# Nanobody variants against methylated-DNA--protein-cysteine methyltransferase

The target was methylated-DNA--protein-cysteine methyltransferase from Bacillota.

Target sequence: MQTTCHYQSPLGDILLVSDEQGVCGLWFEDGRYYADTVEDDAQAGTSPALDQARRWLDEYFAGQAPTWLPPLHVQGTPFQRQVWERLVTIPYGHLVTYGELAKRVAKLRHRTSMSAQAVGNAVGKNHLSLFIPCHRVIGAHGNLTGYGGGLERKIALLELEGHLASDFSWPS

Starting nanobody, numbered sequentially along the chain: EVQLVESGGGLVQPGRSLTLSCAASGFTIDDYIMGWYRQAPGKQRELVAAIDDYSSYIADSVKGRFTISRDNAKNSIYLQMNSLRPEDTALYYCAAAHRYSPEDYWGQGTQVTVSS

Co-folded model of the target and the binder:
Amino acid sequence: MQTTCHYQSPLGDILLVSDEQGVCGLWFEDGRYYADTVEDDAQAGTSPALDQARRWLDEYFAGQAPTWLPPLHVQGTPFQRQVWERLVTIPYGHLVTYGELAKRVAKLRHRTSMSAQAVGNAVGKNHLSLFIPCHRVIGAHGNLTGYGGGLERKIALLELEGHLASDFSWPS
Amino acid sequence: EVQLVESGGGLVQPGRSLTLSCAASGFTIDDYIMGWYRQAPGKQRELVAAIDDYSSYIADSVKGRFTISRDNAKNSIYLQMNSLRPEDTALYYCAAAHRYSPEDYWGQGTQVTVSS
Repeated sequence: MQTTCHYQSPLGDILLVSDEQGVCGLWFEDGRYYADTVEDDAQAGTSPALDQARRWLDEYFAGQAPTWLPPLHVQGTPFQRQVWERLVTIPYGHLVTYGELAKRVAKLRHRTSMSAQAVGNAVGKNHLSLFIPCHRVIGAHGNLTGYGGGLERKIALLELEGHLASDFSWPS
Repeated sequence: EVQLVESGGGLVQPGRSLTLSCAASGFTIDDYIMGWYRQAPGKQRELVAAIDDYSSYIADSVKGRFTISRDNAKNSIYLQMNSLRPEDTALYYCAAAHRYSPEDYWGQGTQVTVSS
């Protein structure tokens, strides 16, 4: 059974979802694929996992780099989970290009290359924004790329993490 | 052959409006982050606005005065520049980057000059 709650962030409303295994969803309002894994019988309420998720968000939006995660229940295809596992390793305040991410996924799968579109599609389907930090992925020349929560939120999140909007000036 | 061609620049008086256009050829803009950048003499190039198939961004320095839009059928993006000020004087570039690849493309730029 899924339990849902809303968190009011400086960047808009966040929908949080948990089940018996942990937090299984985090979406900004009006985001791409919003609530796509929320079940019809989900009920508004609280849970230990959601309480931890809210504490994590309090730290994060206060400008701190949380050193912990709430319990997560990551749901997806094996390929999606491999991509998301690589995303989780990107530290606060750091960036990785799509090219580098694709190389890490290819290496994990013992392949010479990976479809850039397939990796990108998996990044965009992330159900656990912020906890799985897809906003930390950028273009090959440091340029801005897409984010499920929208381009304005992506820049705001990166600025919160210590980057400048001018860091995405393309290409010099 | 890939090209981005900007148009619509010119000399205008303060307070007036311009619309810049960027037409892409040799690729479709569907999977690209499209953007407008500007560079004034002696300044670093700065991102003015960006747009993808889902969302957009406007830099704080022009928020409320500039808007960006895209037309996938015409394979083009636009920058509507209202209430122009002398500090908006710059060479404006259209740029495209693919979300999944290191390739990017630039236009040659179109000059916007805001002067009395």

All structures and shifts in binding reported here were computed, not measured.

## Trial 1: D53Q/S55T

D53Q/S55T, in CDR2, made predicted binding far weaker than that of the starting design, which remained the running best. Binder D53 had formed a salt bridge with target R32, while binder S55 lay against target G150 and hydrogen-bonded to the L151 backbone. The variant could not be placed reliably. Lost charge or crowding by threonine's methyl group could have been responsible.

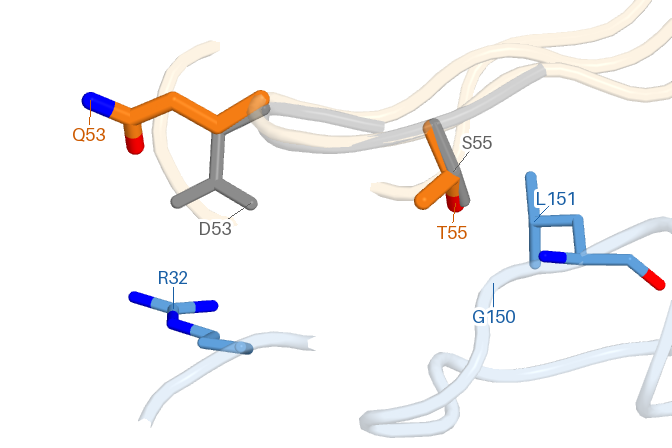
D53Q/S55T overlaid on the earlier pose, with old side chains gray, new ones orange, and target R32, G150 and L151 blue. Only one of the repeated predictions is pictured each time, with dashes for its possible hydrogen bonds; the description keeps to bonds found in a majority of the models.

## Trial 2: I51V/A95L

I51V in CDR2 with A95L in CDR3 was far inferior by the score and was dropped. Binder I51 had only grazed target L151, and binder A95 had no consistent contact, so the contacts did not explain the result. No dependable complex emerged, perhaps because the nanobody's own packing was disturbed.

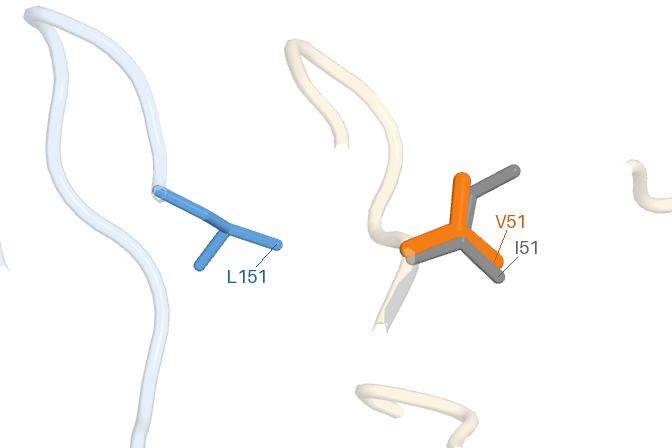
I51V overlaid on the earlier pose beside target L151.

## Trial 3: I33F/S55G

With I33F/S55G, predicted binding was much weaker, and neither change was kept. In CDR1, I33 had rested against target T145 and G146, where a phenyl ring may not fit. Glycine at binder position 55 removed the hydroxyl near the target L151 backbone and may have loosened CDR2. The variant's placement was uncertain, and either change could have been the cause.

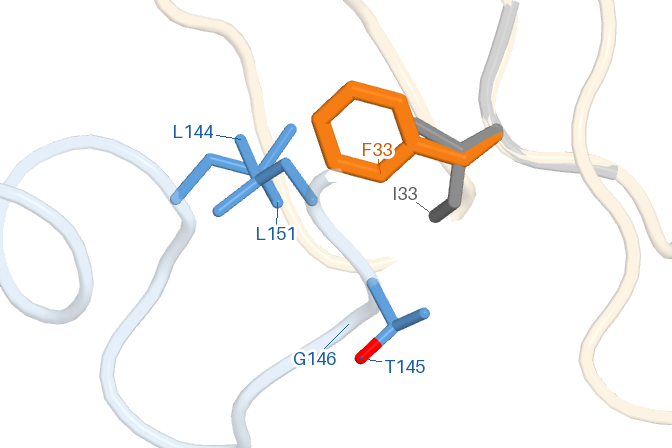
I33F overlaid on the earlier pose near target L144, T145, G146 and L151.

## Trial 4: S55T/Y57R

The CDR2 pair S55T/Y57R was far inferior by the score and was discarded. Binder Y57 had covered L151, E152 and I155 on a target helix. Arginine could in principle pair with the glutamate, but would probably cover the hydrophobic neighbours less well. With no reliable pose and S55T also present, its share of the loss was unclear.

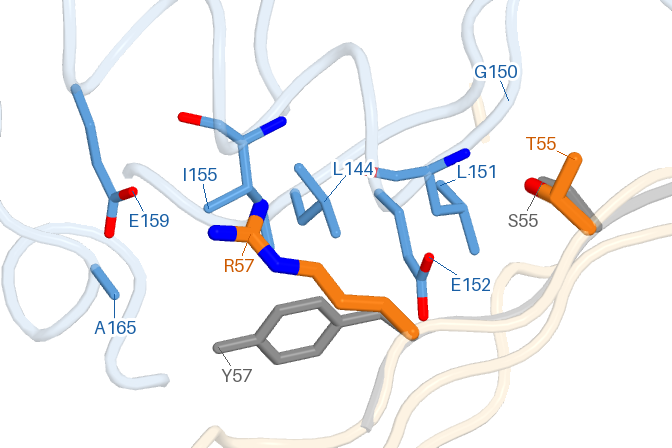
S55T/Y57R overlaid on the earlier pose near target G150, L151, E152 and I155.

## Trial 5: P102D

P102D, in CDR3, gave far stronger predicted binding and became the running best. Proline had merely brushed target A140. Aspartate hydrogen-bonded to the backbone of target Y98, G99 and A140 and packed against Y98 and A140. A short carboxylate is well suited to accepting bonds from exposed backbone NH groups, which likely explained the gain. Elsewhere, framework K63 acquired a salt bridge with target E152.

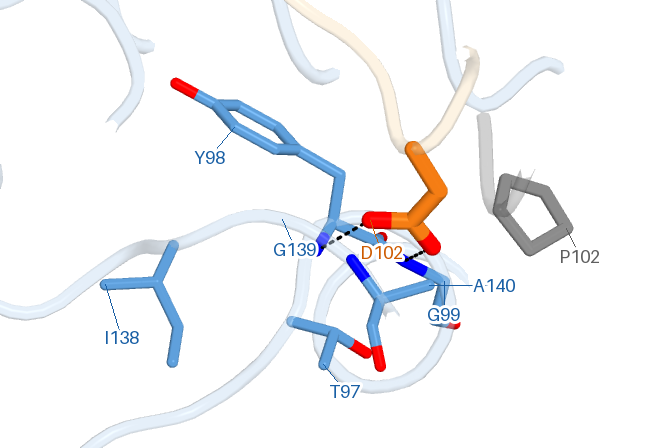
P102D with target T97, Y98, G99 and A140.

## Trial 6: D52Q/S55T

Against the new running best, D52Q/S55T was far inferior by the score and was set aside. In CDR2, D52 had packed against target L151, whose backbone bonded to binder S55. The variant had no trustworthy pose. Both replacements added bulk at a possibly tight spot. S55T had again accompanied a large loss, but had not been tested alone.

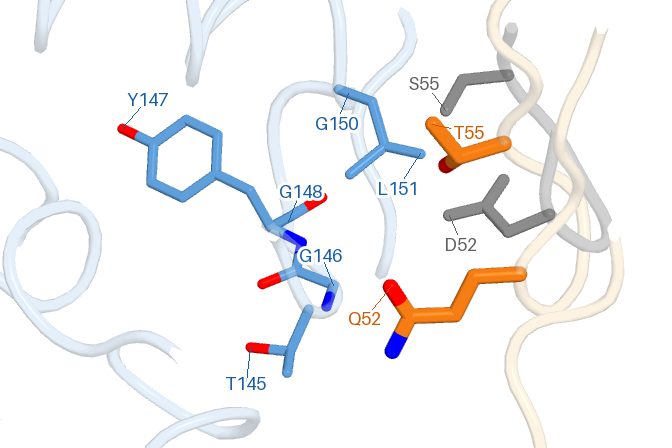
D52Q/S55T with target T145, G146, G150 and L151.

## Trial 7: Y54I/R99Q

Y54I/R99Q left predicted binding about the same, so the running best stood. In CDR2, I54 still touched target R32 but lost tyrosine's contact with G150 and its hydrogen bonds to the Y147 and G148 backbone. In CDR3, Q99 removed a positive charge near target R32 and made a backbone-to-backbone bond with G146. Binder D52 gained a salt bridge to target R32 and binder D104 a hydrogen bond to target N143, while binder I33 lost target G146. Gains and losses may have cancelled.

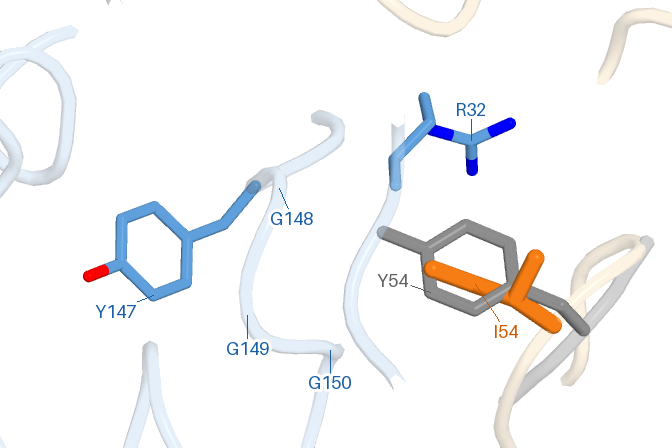
Y54I with target R32, Y147, G148 and G150.

## Trial 8: D52R/Y54P

Predicted binding became far weaker with D52R/Y54P, which was not retained. The changes replaced the binder's aspartate against target L151 and its ring against target R32 and G150, and no convincing complex resulted. Arginine may have been repelled by target R32, or proline may have distorted CDR2.

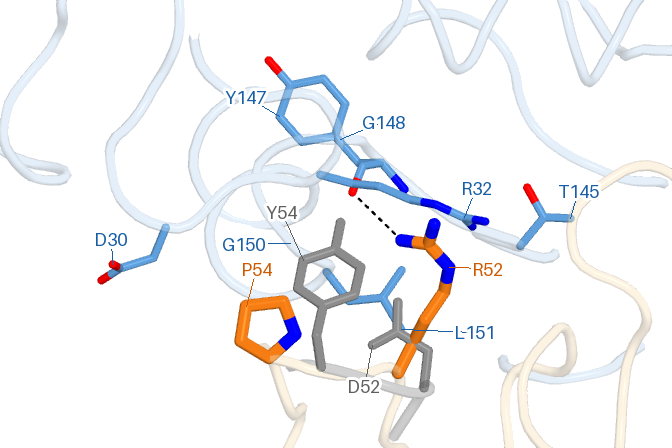
D52R/Y54P with target R32, Y147, G148, G150 and L151.

## Trial 9: R99H/Y100R

The CDR3 pair R99H/Y100R was level with the running best by the score and was not adopted. Binder H99 relieved the like-charge pairing with target R32 but only skimmed Y98, T145 and G146. Binder R100 kept tyrosine's contact with target G120 and lost G124. Framework Y37, R45 and L47 gained contacts, possibly offset by binder D102 losing its bond to target A140 and binder W106 leaving target W170.

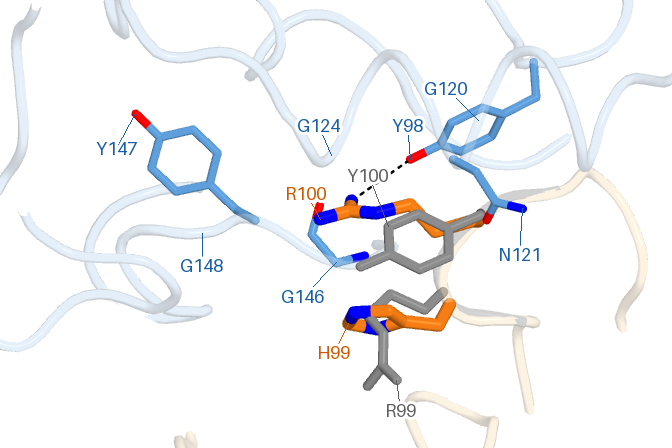
R99H/Y100R with target Y98, G120, G124 and G146.

## Trial 10: I33V/H98K

I33V/H98K was superior by the score, and both changes joined P102D in the running best. The smaller V33 in CDR1 held on to target T145 and L151 but gave up G146. In CDR3, K98 grazed target T145, as histidine had, and also Q117. The clearer gains lay elsewhere: binder Y100 formed a backbone-to-backbone bond with target T145, while target N143 gained packing from binder A97 and a hydrogen bond from binder D104. CDR3 may have settled more closely, though neither change could be credited alone.

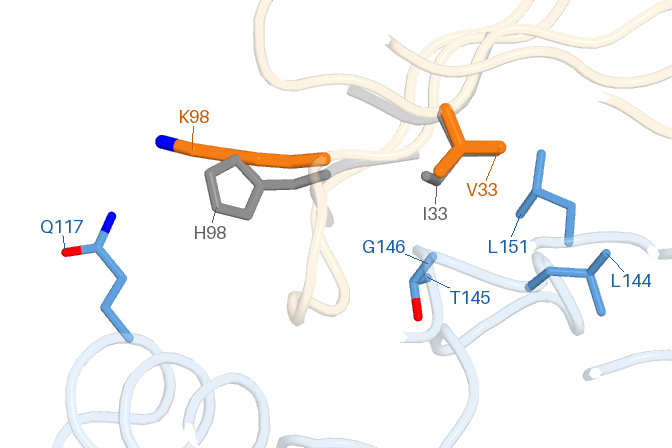
I33V/H98K with target Q117, T145, G146 and L151.

## Trial 11: A50F/D102F

A50F/D102F led to much weaker predicted binding and was rejected. In CDR2, A50 had scarcely reached target L151, and a ring there may have crowded its surroundings. Binder F102 could not reproduce aspartate's hydrogen bonds to the backbone of target Y98, G99 and A140. That was a plausible cause, but the paired changes and uncertain pose left it unproven.

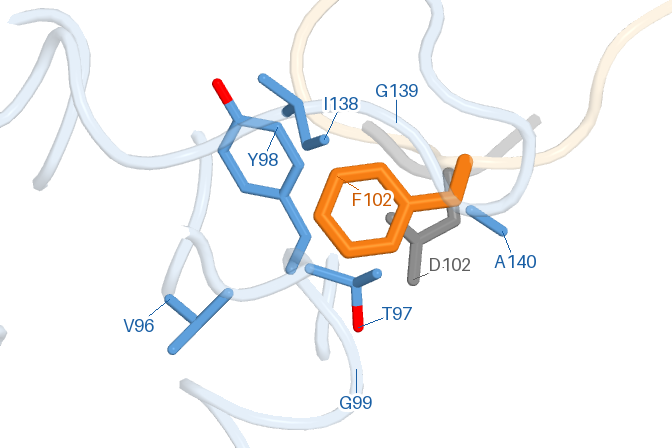
D102F overlaid on the earlier pose near target Y98, G99 and A140.

## Trial 12: Y54I

Y54I alone was about equal by the score, and the running best kept its tyrosine. Isoleucine retained target R32 but lost the packing against G148 and G150 and the bonds to the Y147 and G148 backbone. Binder D52 again gained a salt bridge with target R32. Either that compensated, or the tyrosine's extra contacts contributed little.

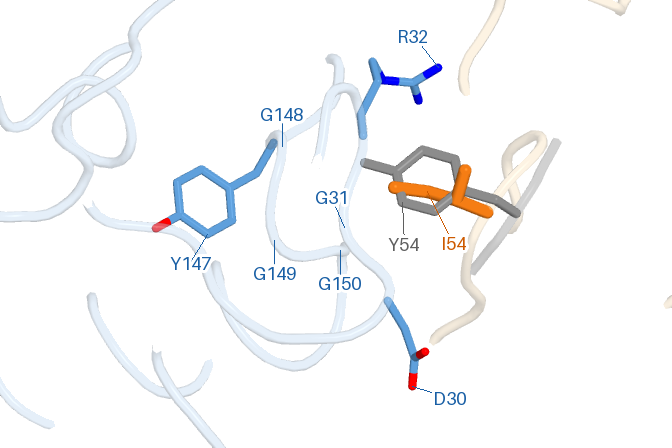
Y54I with target G31, R32, Y147, G148 and G150.

## Trial 13: V33Y

The single CDR1 change V33Y made predicted binding far weaker, so valine stayed. It had fitted against target T145 and L151, whereas the tyrosine variant found no dependable placement. This suggested a space too small for an aromatic ring, consistent with the earlier pair containing I33F.

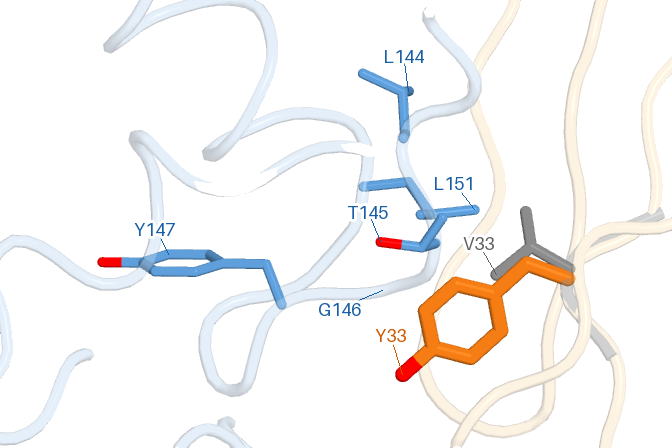
V33Y overlaid on the earlier pose near target L144, T145, G146 and L151.

## Trial 14: V33Y/D102I

V33Y/D102I was far inferior by the score and was not carried forward. Besides enlarging the side chain facing target T145 and L151, it removed the carboxylate that bonded to target Y98, G99 and A140. The complex could not be modelled with confidence. Since V33Y alone had caused a large loss, little could be concluded about D102I.

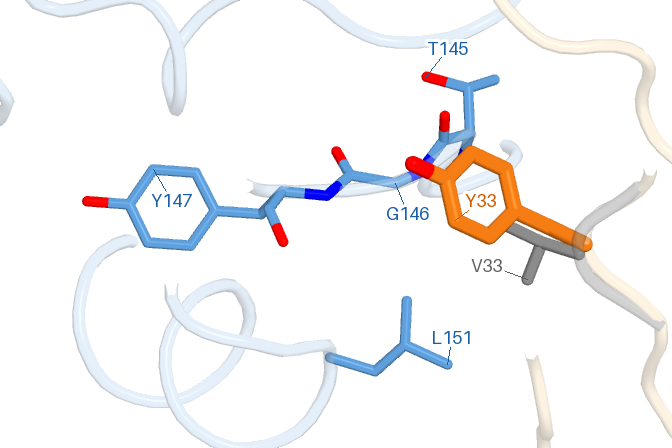
V33Y overlaid on the earlier pose near target T145, G146, Y147 and L151.

## Trial 15: R99Q

Predicted binding was essentially unchanged by R99Q, and the running best held. Glutamine removed the CDR3 positive charge near target R32 and only lightly touched R32 and G146. The apparent repulsion had probably cost little, in keeping with the neutral pairs containing R99Q and R99H.

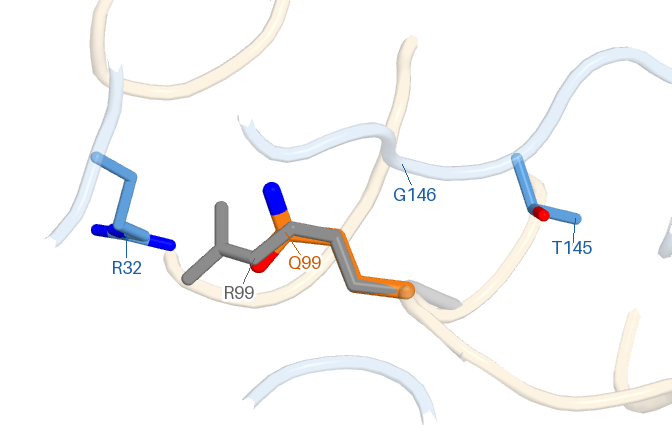
R99Q with target R32, T145 and G146.

## Trial 16: Y54F/Y100H

Y54F/Y100H gave stronger predicted binding and became the running best. Lacking the hydroxyl, binder F54 lost the bonds to the target Y147 and G148 backbone. It stayed against target R32 and G150 and traded G148 for G31 and G149. Binder H100 lost target G146 but preserved the packing against Y98, G120 and G124 and the backbone bond with T145, and added a hydrogen bond to target Y98. The reseated phenyl ring or the compact, polar imidazole could each have helped.

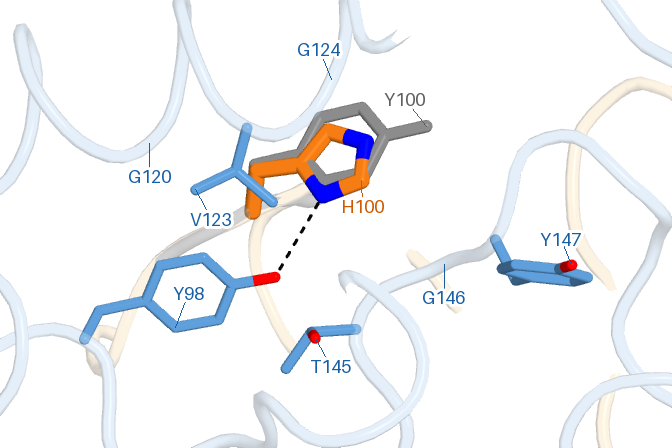
Y100H with target Y98, G120, G124 and T145.

## The overall best: I33V/Y54F/H98K/Y100H/P102D

This design was far superior to the start by the score, and its interface was predicted with confidence.

Final sequence: EVQLVESGGGLVQPGRSLTLSCAASGFTIDDYVMGWYRQAPGKQRELVAAIDDFSSYIADSVKGRFTISRDNAKNSIYLQMNSLRPEDTALYYCAAAKRHSDEDYWGQGTQVTVSS

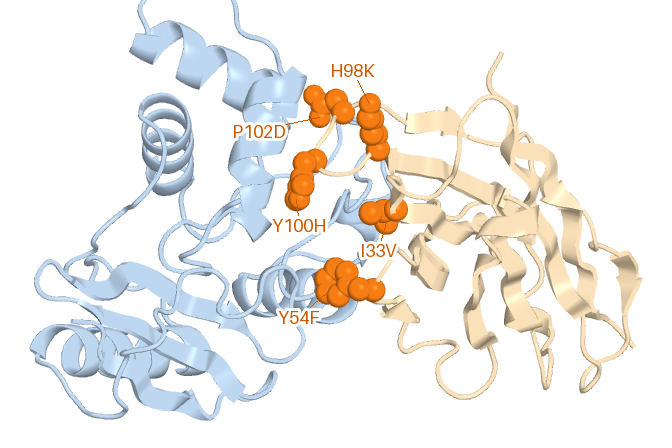
The whole final complex, with the target pale blue, the binder pale orange and the side chains of I33V/Y54F/H98K/Y100H/P102D as orange spheres.

## What the predictions favored

The clearest preference was for aspartate at binder position 102, bonding to the backbone of target Y98, G99 and A140. Binder position 33 favored a compact aliphatic residue against target T145 and L151. The best design also carried F54, K98 and H100, each introduced as part of a pair. Position 54 tolerated isoleucine, and removing the charge at 99 brought no evident benefit.

The leading designs all retained the same CDR2 contacts: D53 paired with target R32, the small D52 and S55 beside target L151, and aromatic Y57 across the target helix. Framework Y37, R45 and L47 met target S169, and binder D104 bonded to target H141 and N143, but these positions were not varied.

The predictions argued most directly against tyrosine at binder position 33. On the less certain evidence of paired changes, they also disfavored phenylalanine there, hydrophobic residues at 102, proline at 54, extra bulk at 50, 52 or 95, and replacing D53, S55 or Y57.